User: The target is an ArsR family transcriptional regulator from Leptonema illini.

Target sequence: MLADPEVQSLKAVADPVRLRILHMLFHQKELCVCQFSAVLRISYTSLSKHLQILKQAGLVTDDRRGRWVYYAIARQSWNPSAKAVLACARRLTTGQPYTTDLLDTGKVLCCELEDVASRGPAFFDSAQSGKKSCATC

Starting minibinder sequence: SSSPLTDAEQEELEAELVRMGEENGDPIPRERARRLVAAFRANGFSAETIREFFRAFLEDLRELRREQQ

Folding the sequences together gives this model.
């Protein structure tokens, strides 16, 4: 019997933004909230709602390190439905925009978190601080 | 480009998900199937994508439960 928590986990991946978040985390051990905001080009308010939905569904965990919050795929060996949902999300996240998301994630990972956070969802729009370059990765 | 689901197509897909759950040993009540299909419909997913996703989910769930023995 598929109970309400299992259905909630399925519903958690029924959203294009949440699929992009999961896909980024399939290819990175963890990512900071500011890095998601930059790659996805969405506000922290909208992003927070998506991350909370994924966390409540048991698909991601968070870890606060000072002022930075990191997210990672949840490792729940006792919950086969969450594992199955994540496996299916991997199958759904092929092609665009997921390919571009990985390239953009790579670029963001070369930058200091403070720089990423200061630009937020506009990170790729312009080089407003222009002279500051990211470290080579 | 895919068309949005009609109400009739949504009802048929709901019934399909119920049948798939029963056949795979993981039944889903019609009301829960409705909520699931509605969530996918709200974000513009095609009937084919919803069907394939649910089938793959049931297959993976069954295999993962066996591995826990």
């Amino acid at each position: 019997m598929l109970a309400d928590p299992e259905v909630q986990s399925l519903k958690a991946v029924a959203d294009p933004v949440r699929l992009r978040i999961l896909h980024m985390l399939f290819h990175q051990k963890e990512l900071c909230v500011c890095q998601f905001s930059a790659v996805l080009r969405i506000s922290y308010t909208s992003l927070s709602k998506h991350l909370q939905i994924l966390k409540q569904a048991g698909l991601v965990t968070d870890d606060r390190r000072g002022r930075w919050v990191y997210y990672a795929i949840a490792r729940q060996s006792w919950n086969p439905s969450a594992k199955a949902v994540l496996a299916c999300a991997r199958r759904l996240t092929t092609g665009q925009p997921y390919t571009t998301d990985l390239l953009d994630t790579g670029k963001v990972l070369c930058c200091e978190l403070e720089d990423v956070a200061s630009r937020g969802p506009a990170f790729f729009d312009s080089a407003q601080s222009g002279k500051k370059s990211c470290a080579t990765c | 480009s895919s068309s949005p689901l009609t109400d009739a197509e949504q009802e048929e897909l709901e019934a399909e998900l119920v049948r798939m759950g029963e056949e795979n040993g993981d039944p889903i009540p019609r009301e829960r199937a409705r909520r699931l299909v509605a969530a996918f419909r709200a974000n513009g997913f095609s009937a084919e994508t919803i069907r394939e996703f649910f089938r793959a989910f049931l297959e993976d769930l069954r295999e993962l439960r066996r591995e826990q023995q």

Reply: The structures and binding outcomes discussed here are all computed predictions, with no measurements behind them.

User: Is binding to the target preserved when the binder carries N43D?

Reply: No, predicted binding is greatly reduced. Asn43, in the binder's second helix, hydrogen bonds to the backbone of target Ala14 and rests against Asp15 and Pro16. With aspartate, no reliable bound arrangement emerges. A likely reason is that the side chain stops donating hydrogen bonds and brings a negative charge close to target Asp15.

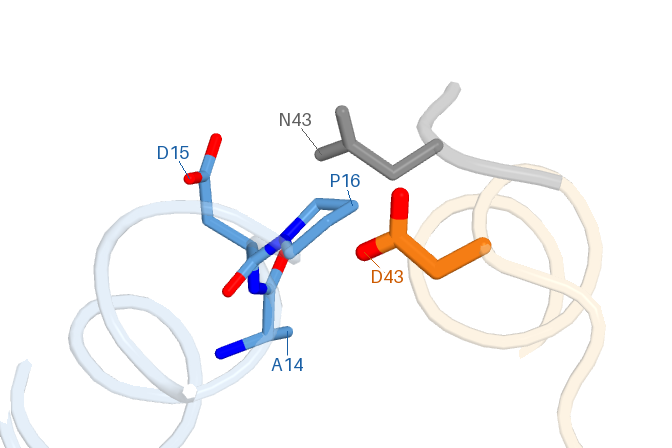
N43D beside target Ala14, Asp15 and Pro16, with the old side chain gray, the new one orange and the target's residues blue. Only one of the repeated predictions is pictured each time, with dashes for its possible hydrogen bonds; the text goes by what most predictions agree on, which may be fewer bonds.

User: What happens to binding in the L61V design?

Reply: It is predicted to fall sharply. Leu61, in the binder's third helix, lies against target Pro80 and Ser81, and the valine design cannot be placed on the target with confidence. Valine is still hydrophobic, but it is shorter and may not reach this patch.

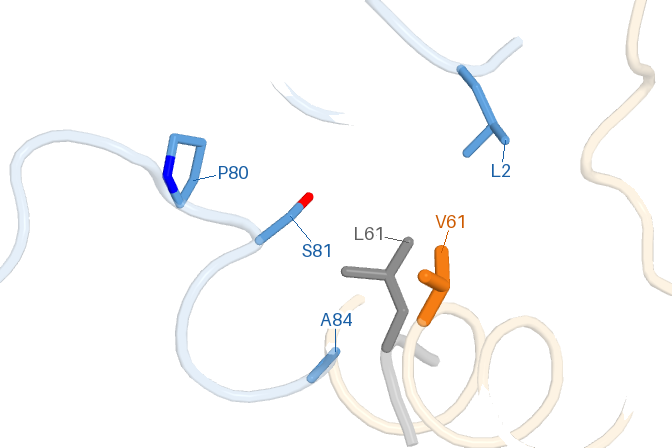
L61V with target Leu2, Pro80, Ser81 and Ala84.

User: Do F53Y, A56I, F57M and Q68I together make the binder less effective?

Reply: Yes, far less effective in the predictions. All four sit in the third helix. Binder Phe53 and Phe57 cover a largely hydrophobic target surface that includes Leu2, Leu10, Val13, Val85 and Leu92. Binder Ala56 grazes target Cys88 and Arg91, while binder Gln68 meets target Pro80. The new design has no convincing binding mode. Disturbing both rings is a plausible cause, though no single change can be blamed.

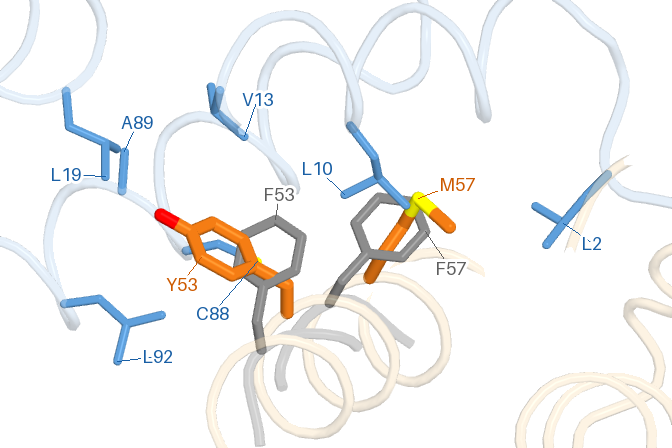
F57M and F53Y among target Leu2, Leu10, Val13, Cys88 and Leu92.

User: F57Y alone: good idea or bad idea for binding?

Reply: Bad idea; predicted binding drops. Tyrosine keeps phenylalanine's contacts with target Leu10, Ala84 and Val85 and forms a hydrogen bond to Ser81, but loses Leu2. Binder Asp26 and Pro27 also stop packing against target Leu2 and Met1, and binder Leu36 trades target Lys11 for Val7. Accommodating the hydroxyl may cost more packing than its hydrogen bond repays.

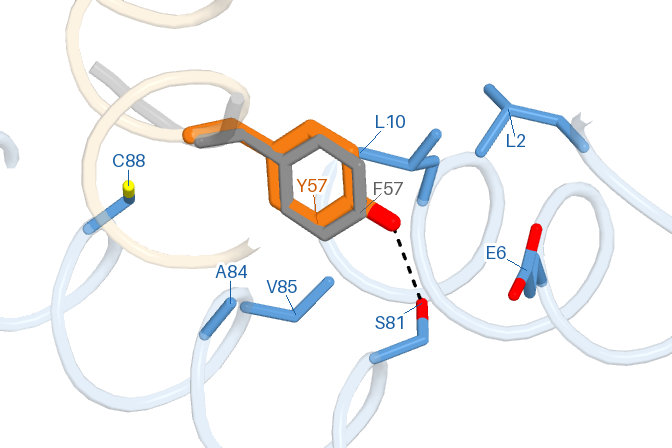
F57Y surrounded by target Leu2, Leu10, Ser81, Ala84 and Val85.

User: Is binding preserved with L64N?

Reply: No, it is expected to be much weaker. Leu64, in the third helix, leans on target Lys83 and Ala84, and with asparagine the modelled complex becomes uncertain. A polar amide probably suits alanine and the hydrocarbon stem of lysine poorly, and asparagine is also less favorable in helices.

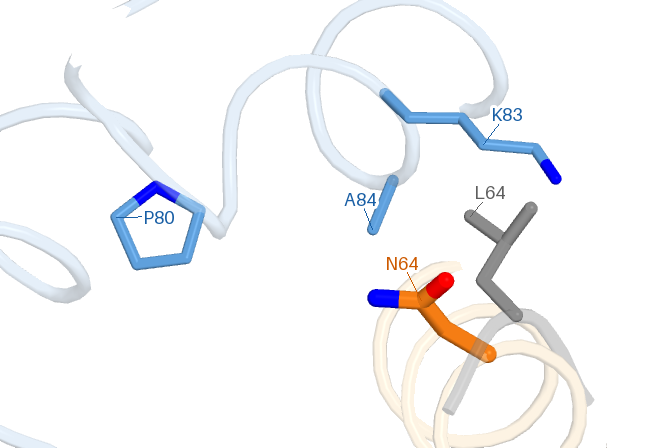
L64N near target Pro80, Lys83 and Ala84.

User: What does R65I do to binding?

Reply: Computed binding goes down steeply. Arg65, late in the third helix, makes a salt bridge with target Glu6 and touches Pro80. Isoleucine cannot pair with that charge, but the design yields no dependable structure of the complex, so it is unclear whether the missing bridge explains the loss.

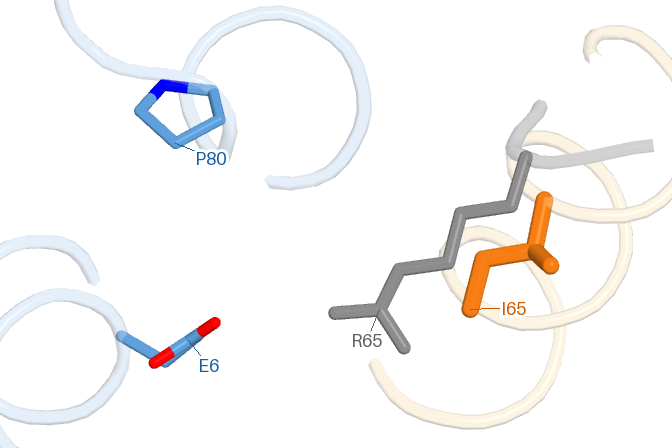
R65I alongside target Glu6 and Pro80.

User: Does combining F40M, A56L, F57N and L61R render the binder less effective?

Reply: Yes, it is predicted to be much less effective. In the running best, still the starting design, binder Phe40 contacts target Ala14, binder Ala56 skims target Cys88 and Arg91, and binder Phe57 and Leu61 cover the target patch around Leu10, Pro80 and Val85. The altered binder finds no clear position. Putting an amide and a charge against mostly nonpolar surface may be responsible, but the effects cannot be separated.

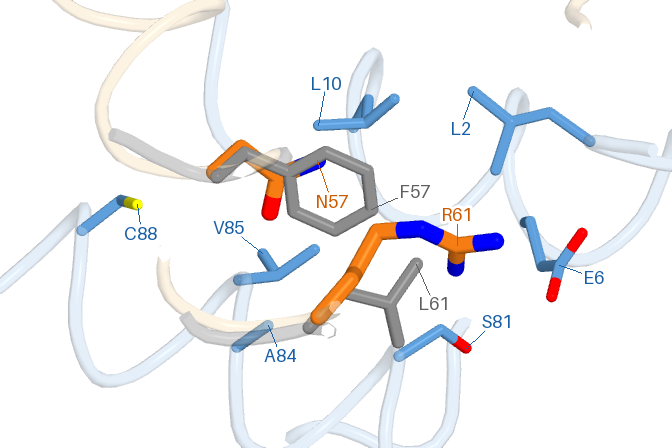
F57N and L61R laid onto the earlier design's pose, with target Leu2, Glu6, Leu10, Ser81 and Val85.

User: P27V, A39D, N43Y and F45Y together: good or bad for binding?

Reply: Bad; predicted affinity falls a long way. Binder Pro27 touches target Met1 and shares a backbone hydrogen bond with Leu2. Binder Ala39, Asn43 and Phe45 line the target stretch from Lys11 to Leu19. No trustworthy contacts can be assigned after the changes. The tyrosines might crowd the target's Ala14 loop, which is only one possible explanation.

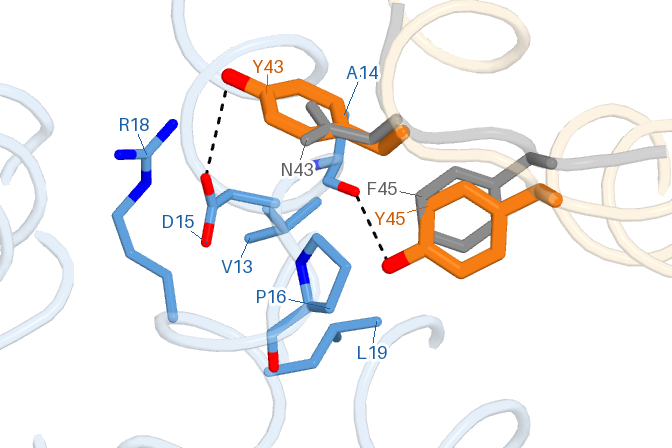
F45Y and N43Y by target Ala14, Asp15, Pro16 and Leu19.

User: Does the L61A design preserve binding?

Reply: No, modelled binding is heavily reduced. Alanine removes most of the side chain that meets target Pro80 and Ser81, and the binder's placement becomes doubtful. Together with the valine result, this suggests that position 61 needs enough length to reach across the interface.

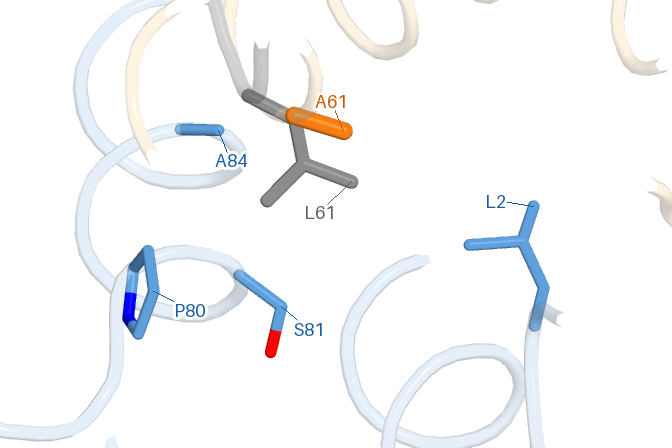
L61A superimposed on the earlier design's pose, with target Leu2, Pro80, Ser81 and Ala84.

User: What happens to binding with L36V?

Reply: It is predicted to go up, and this design becomes the running best. In the second helix, Leu36 contacts target Leu10 and Lys11, whereas valine contacts Val7 and Leu10. The compact side chain may fit that hydrophobic pair better. Elsewhere, binder Leu61 loses target Ser81, binder Gln68 loses target Pro80, and binder Arg65 gives up its salt bridge with target Glu6, so that bridge appears dispensable here.

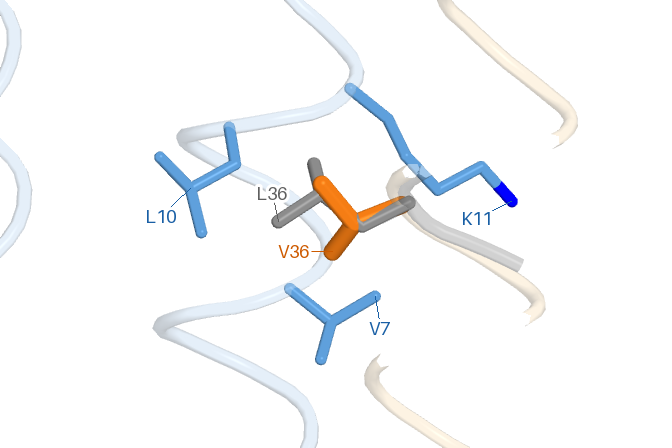
L36V next to target Val7, Leu10 and Lys11.

User: Does adding A39F, F40W, N43H and L64F make that binder less effective?

Reply: Yes, by a wide predicted margin. Binder Ala39, Phe40 and Asn43 fit against target Lys11 and Ala14 through Pro16, while binder Leu64 meets target Lys83 and Ala84. Every replacement is bulkier, and no credible complex results. Crowding is a reasonable guess, although it cannot be pinned on one position.

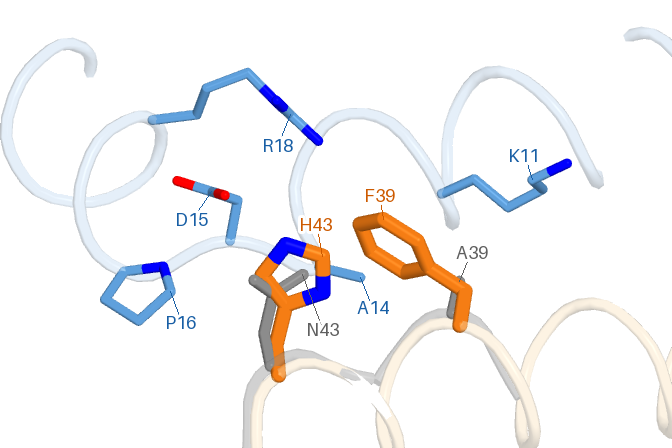
N43H and A39F placed on the earlier design's pose, with target Lys11, Ala14, Asp15 and Pro16.

User: Is P29Y a good or a bad idea for binding?

Reply: A bad one; computed binding drops severely. Pro29, in the loop before the binder's second helix, touches target Met1, while tyrosine finds no lasting partner. Binder Asp26 and Pro27 also lose their hold on target Met1 and Leu2, including the backbone hydrogen bond. The large ring may disturb how this loop receives the target's N-terminus.

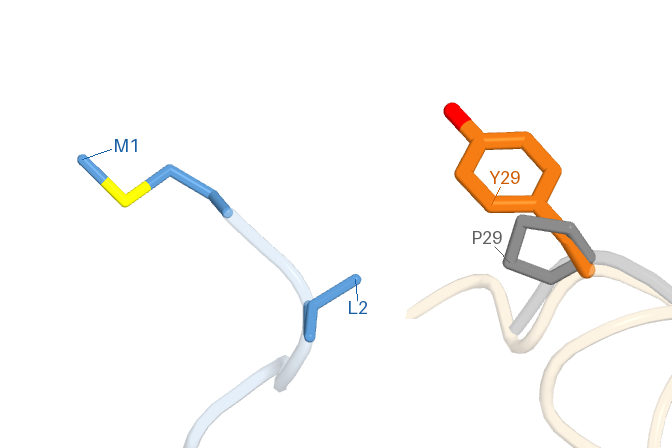
P29Y with target Met1 and Leu2.

User: Is binding preserved in the D26S design?

Reply: Preserved and improved, according to the prediction, so D26S joins L36V in the running best. Both aspartate and serine at this loop position lie against target Leu2, so the contacts do not explain the gain. A small neutral residue may simply be easier to accommodate beside leucine than a charged one.

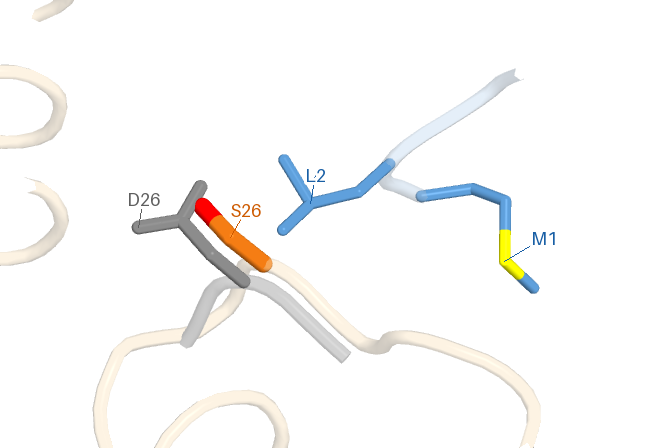
D26S beside target Met1 and Leu2.

User: What happens with S26F, P27I, F40M and F45N together?

Reply: Binding is expected to decline drastically. Binder Ser26 and Pro27 hold the target's first two residues, binder Phe40 meets target Ala14, and binder Phe45 covers target Ala14, Asp15, Pro16 and Leu19. The new design has no well-defined bound position. It may suffer from reshaping one loop while also removing two aromatic rings from a second patch.

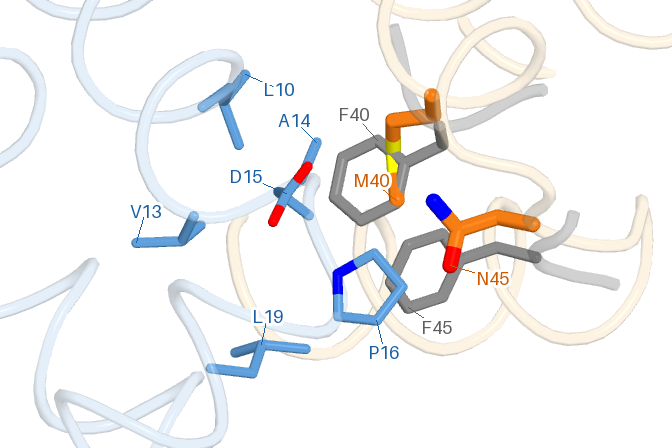
F45N and F40M near target Ala14, Asp15, Pro16 and Leu19.

User: Does T49R render the binder less effective?

Reply: No, it is predicted to be more effective, and the change is carried forward. Thr49, in the third helix, only brushes target Leu92, whereas arginine hydrogen bonds to that residue's backbone. Its longer reach probably helps. Packing shifts too: binder Phe53 exchanges target Leu10 for Leu19, binder Phe57 and Asp60 gain target Glu6 and Ala87 respectively, and binder Leu64 loses a contact with target Pro80.

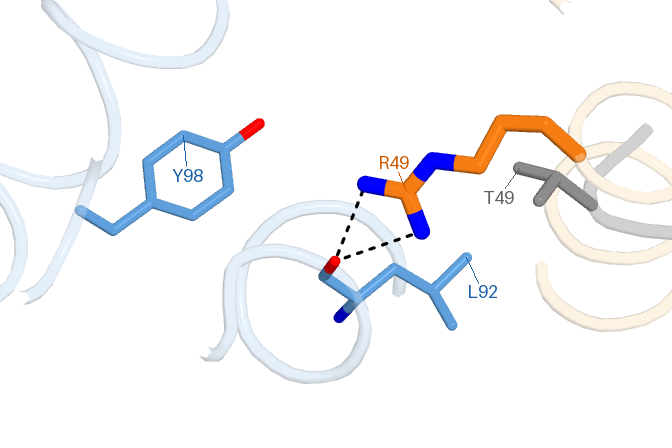
T49R with target Leu92 and Tyr98.

User: R32K: good idea or bad idea?

Reply: Neither, really. Predicted binding holds about steady, and the running best keeps arginine. At this second-helix position, lysine retains the salt bridge to target Asp4 and the contact with Val7, losing only Ala3. The two long, positive side chains seem to do much the same job.

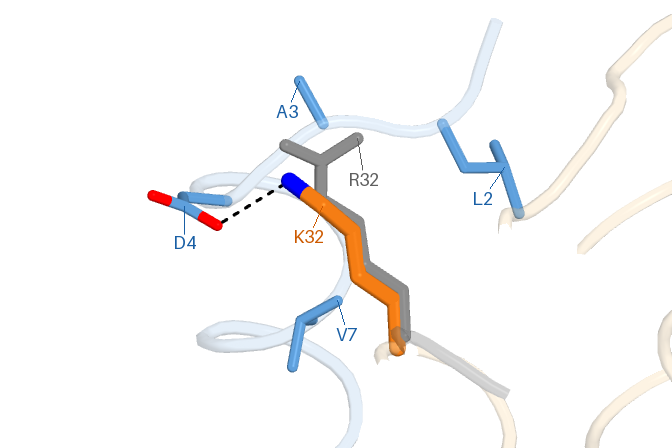
R32K alongside target Ala3, Asp4 and Val7.

User: Is binding preserved with P29D, R32K, L61Y and L64V combined?

Reply: Preserved and improved in the predictions, so all four enter the running best. Binder Leu61 by now touches target Pro80 and Ala84; tyrosine keeps both, adds Leu2, Glu6 and Ser81, and hydrogen bonds to Glu6. Binder Val64 retains target Lys83 and Ala84 and adds Pro80. Binder Asp29 hardly reaches proline's former partner, target Met1, and binder Lys32 touches target Ala3 and Val7 without arginine's bridge to Asp4.

Elsewhere, binder Ala56 gains target Leu92, binder Glu59 forms a salt bridge with target Arg91, and binder Phe57 swaps target Ser81 for Cys88. Tyrosine's reach is an appealing explanation, but no design tests it alone.

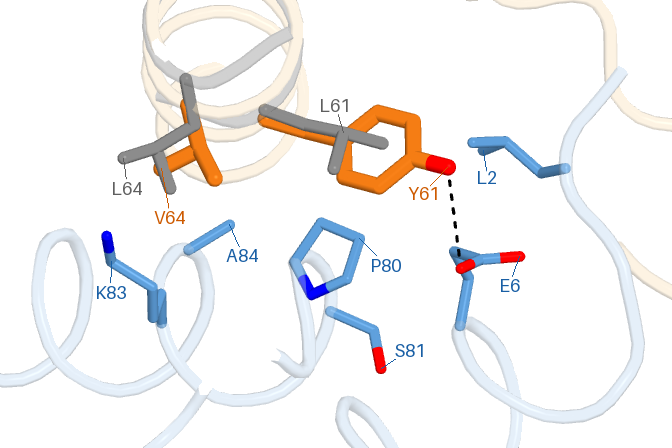
L61Y and L64V among target Leu2, Glu6, Pro80, Ser81, Lys83 and Ala84.

User: Which design is best overall?

Reply: The one carrying D26S, P29D, R32K, L36V, T49R, L61Y and L64V. It is predicted to bind far better than the starting design, and its interface is modelled with confidence.

Its sequence: SSSPLTDAEQEELEAELVRMGEENGSPIDREKARRVVAAFRANGFSAERIREFFRAFLEDYREVRREQQ

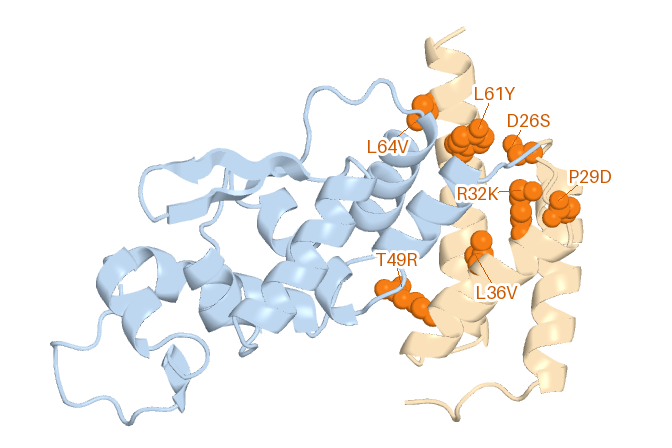
The whole final complex, with the target pale blue, the binder pale orange and side chains that differ from the start as orange spheres.

User: What does this target want from a binder?

Reply: The predictions favor a hydrophobic center, with binder Phe53, Phe54 and Phe57 covering target Leu2, Leu10, Val85, Cys88 and Leu92, and a compact valine at binder position 36 against target Val7 and Leu10. Near target Pro80 and Ala84, they favor a sizable uncharged residue at binder position 61 and an aliphatic one at 64, tyrosine and valine in the best combination.

Around that center, binder Phe40, Asn43 and Phe45 hold the target's Ala14 loop, with asparagine supplying a hydrogen bond. A small neutral Ser26 and the backbone of Pro27 on the binder receive the target's N-terminus. At the rim, binder Arg49 reaches the backbone of target Leu92, binder Arg35 pairs with target Asp4, and binder Glu59 and Asp60 pair with target Arg91.

On the binder, the predictions argue against aspartate at 43, tyrosine at 29 or 57, shortening 61, asparagine at 64 and isoleucine at 65. Every design that replaces an interface phenylalanine also fares worse, although most carry other changes too, so the favored course is to keep those rings and refine the contacts around them.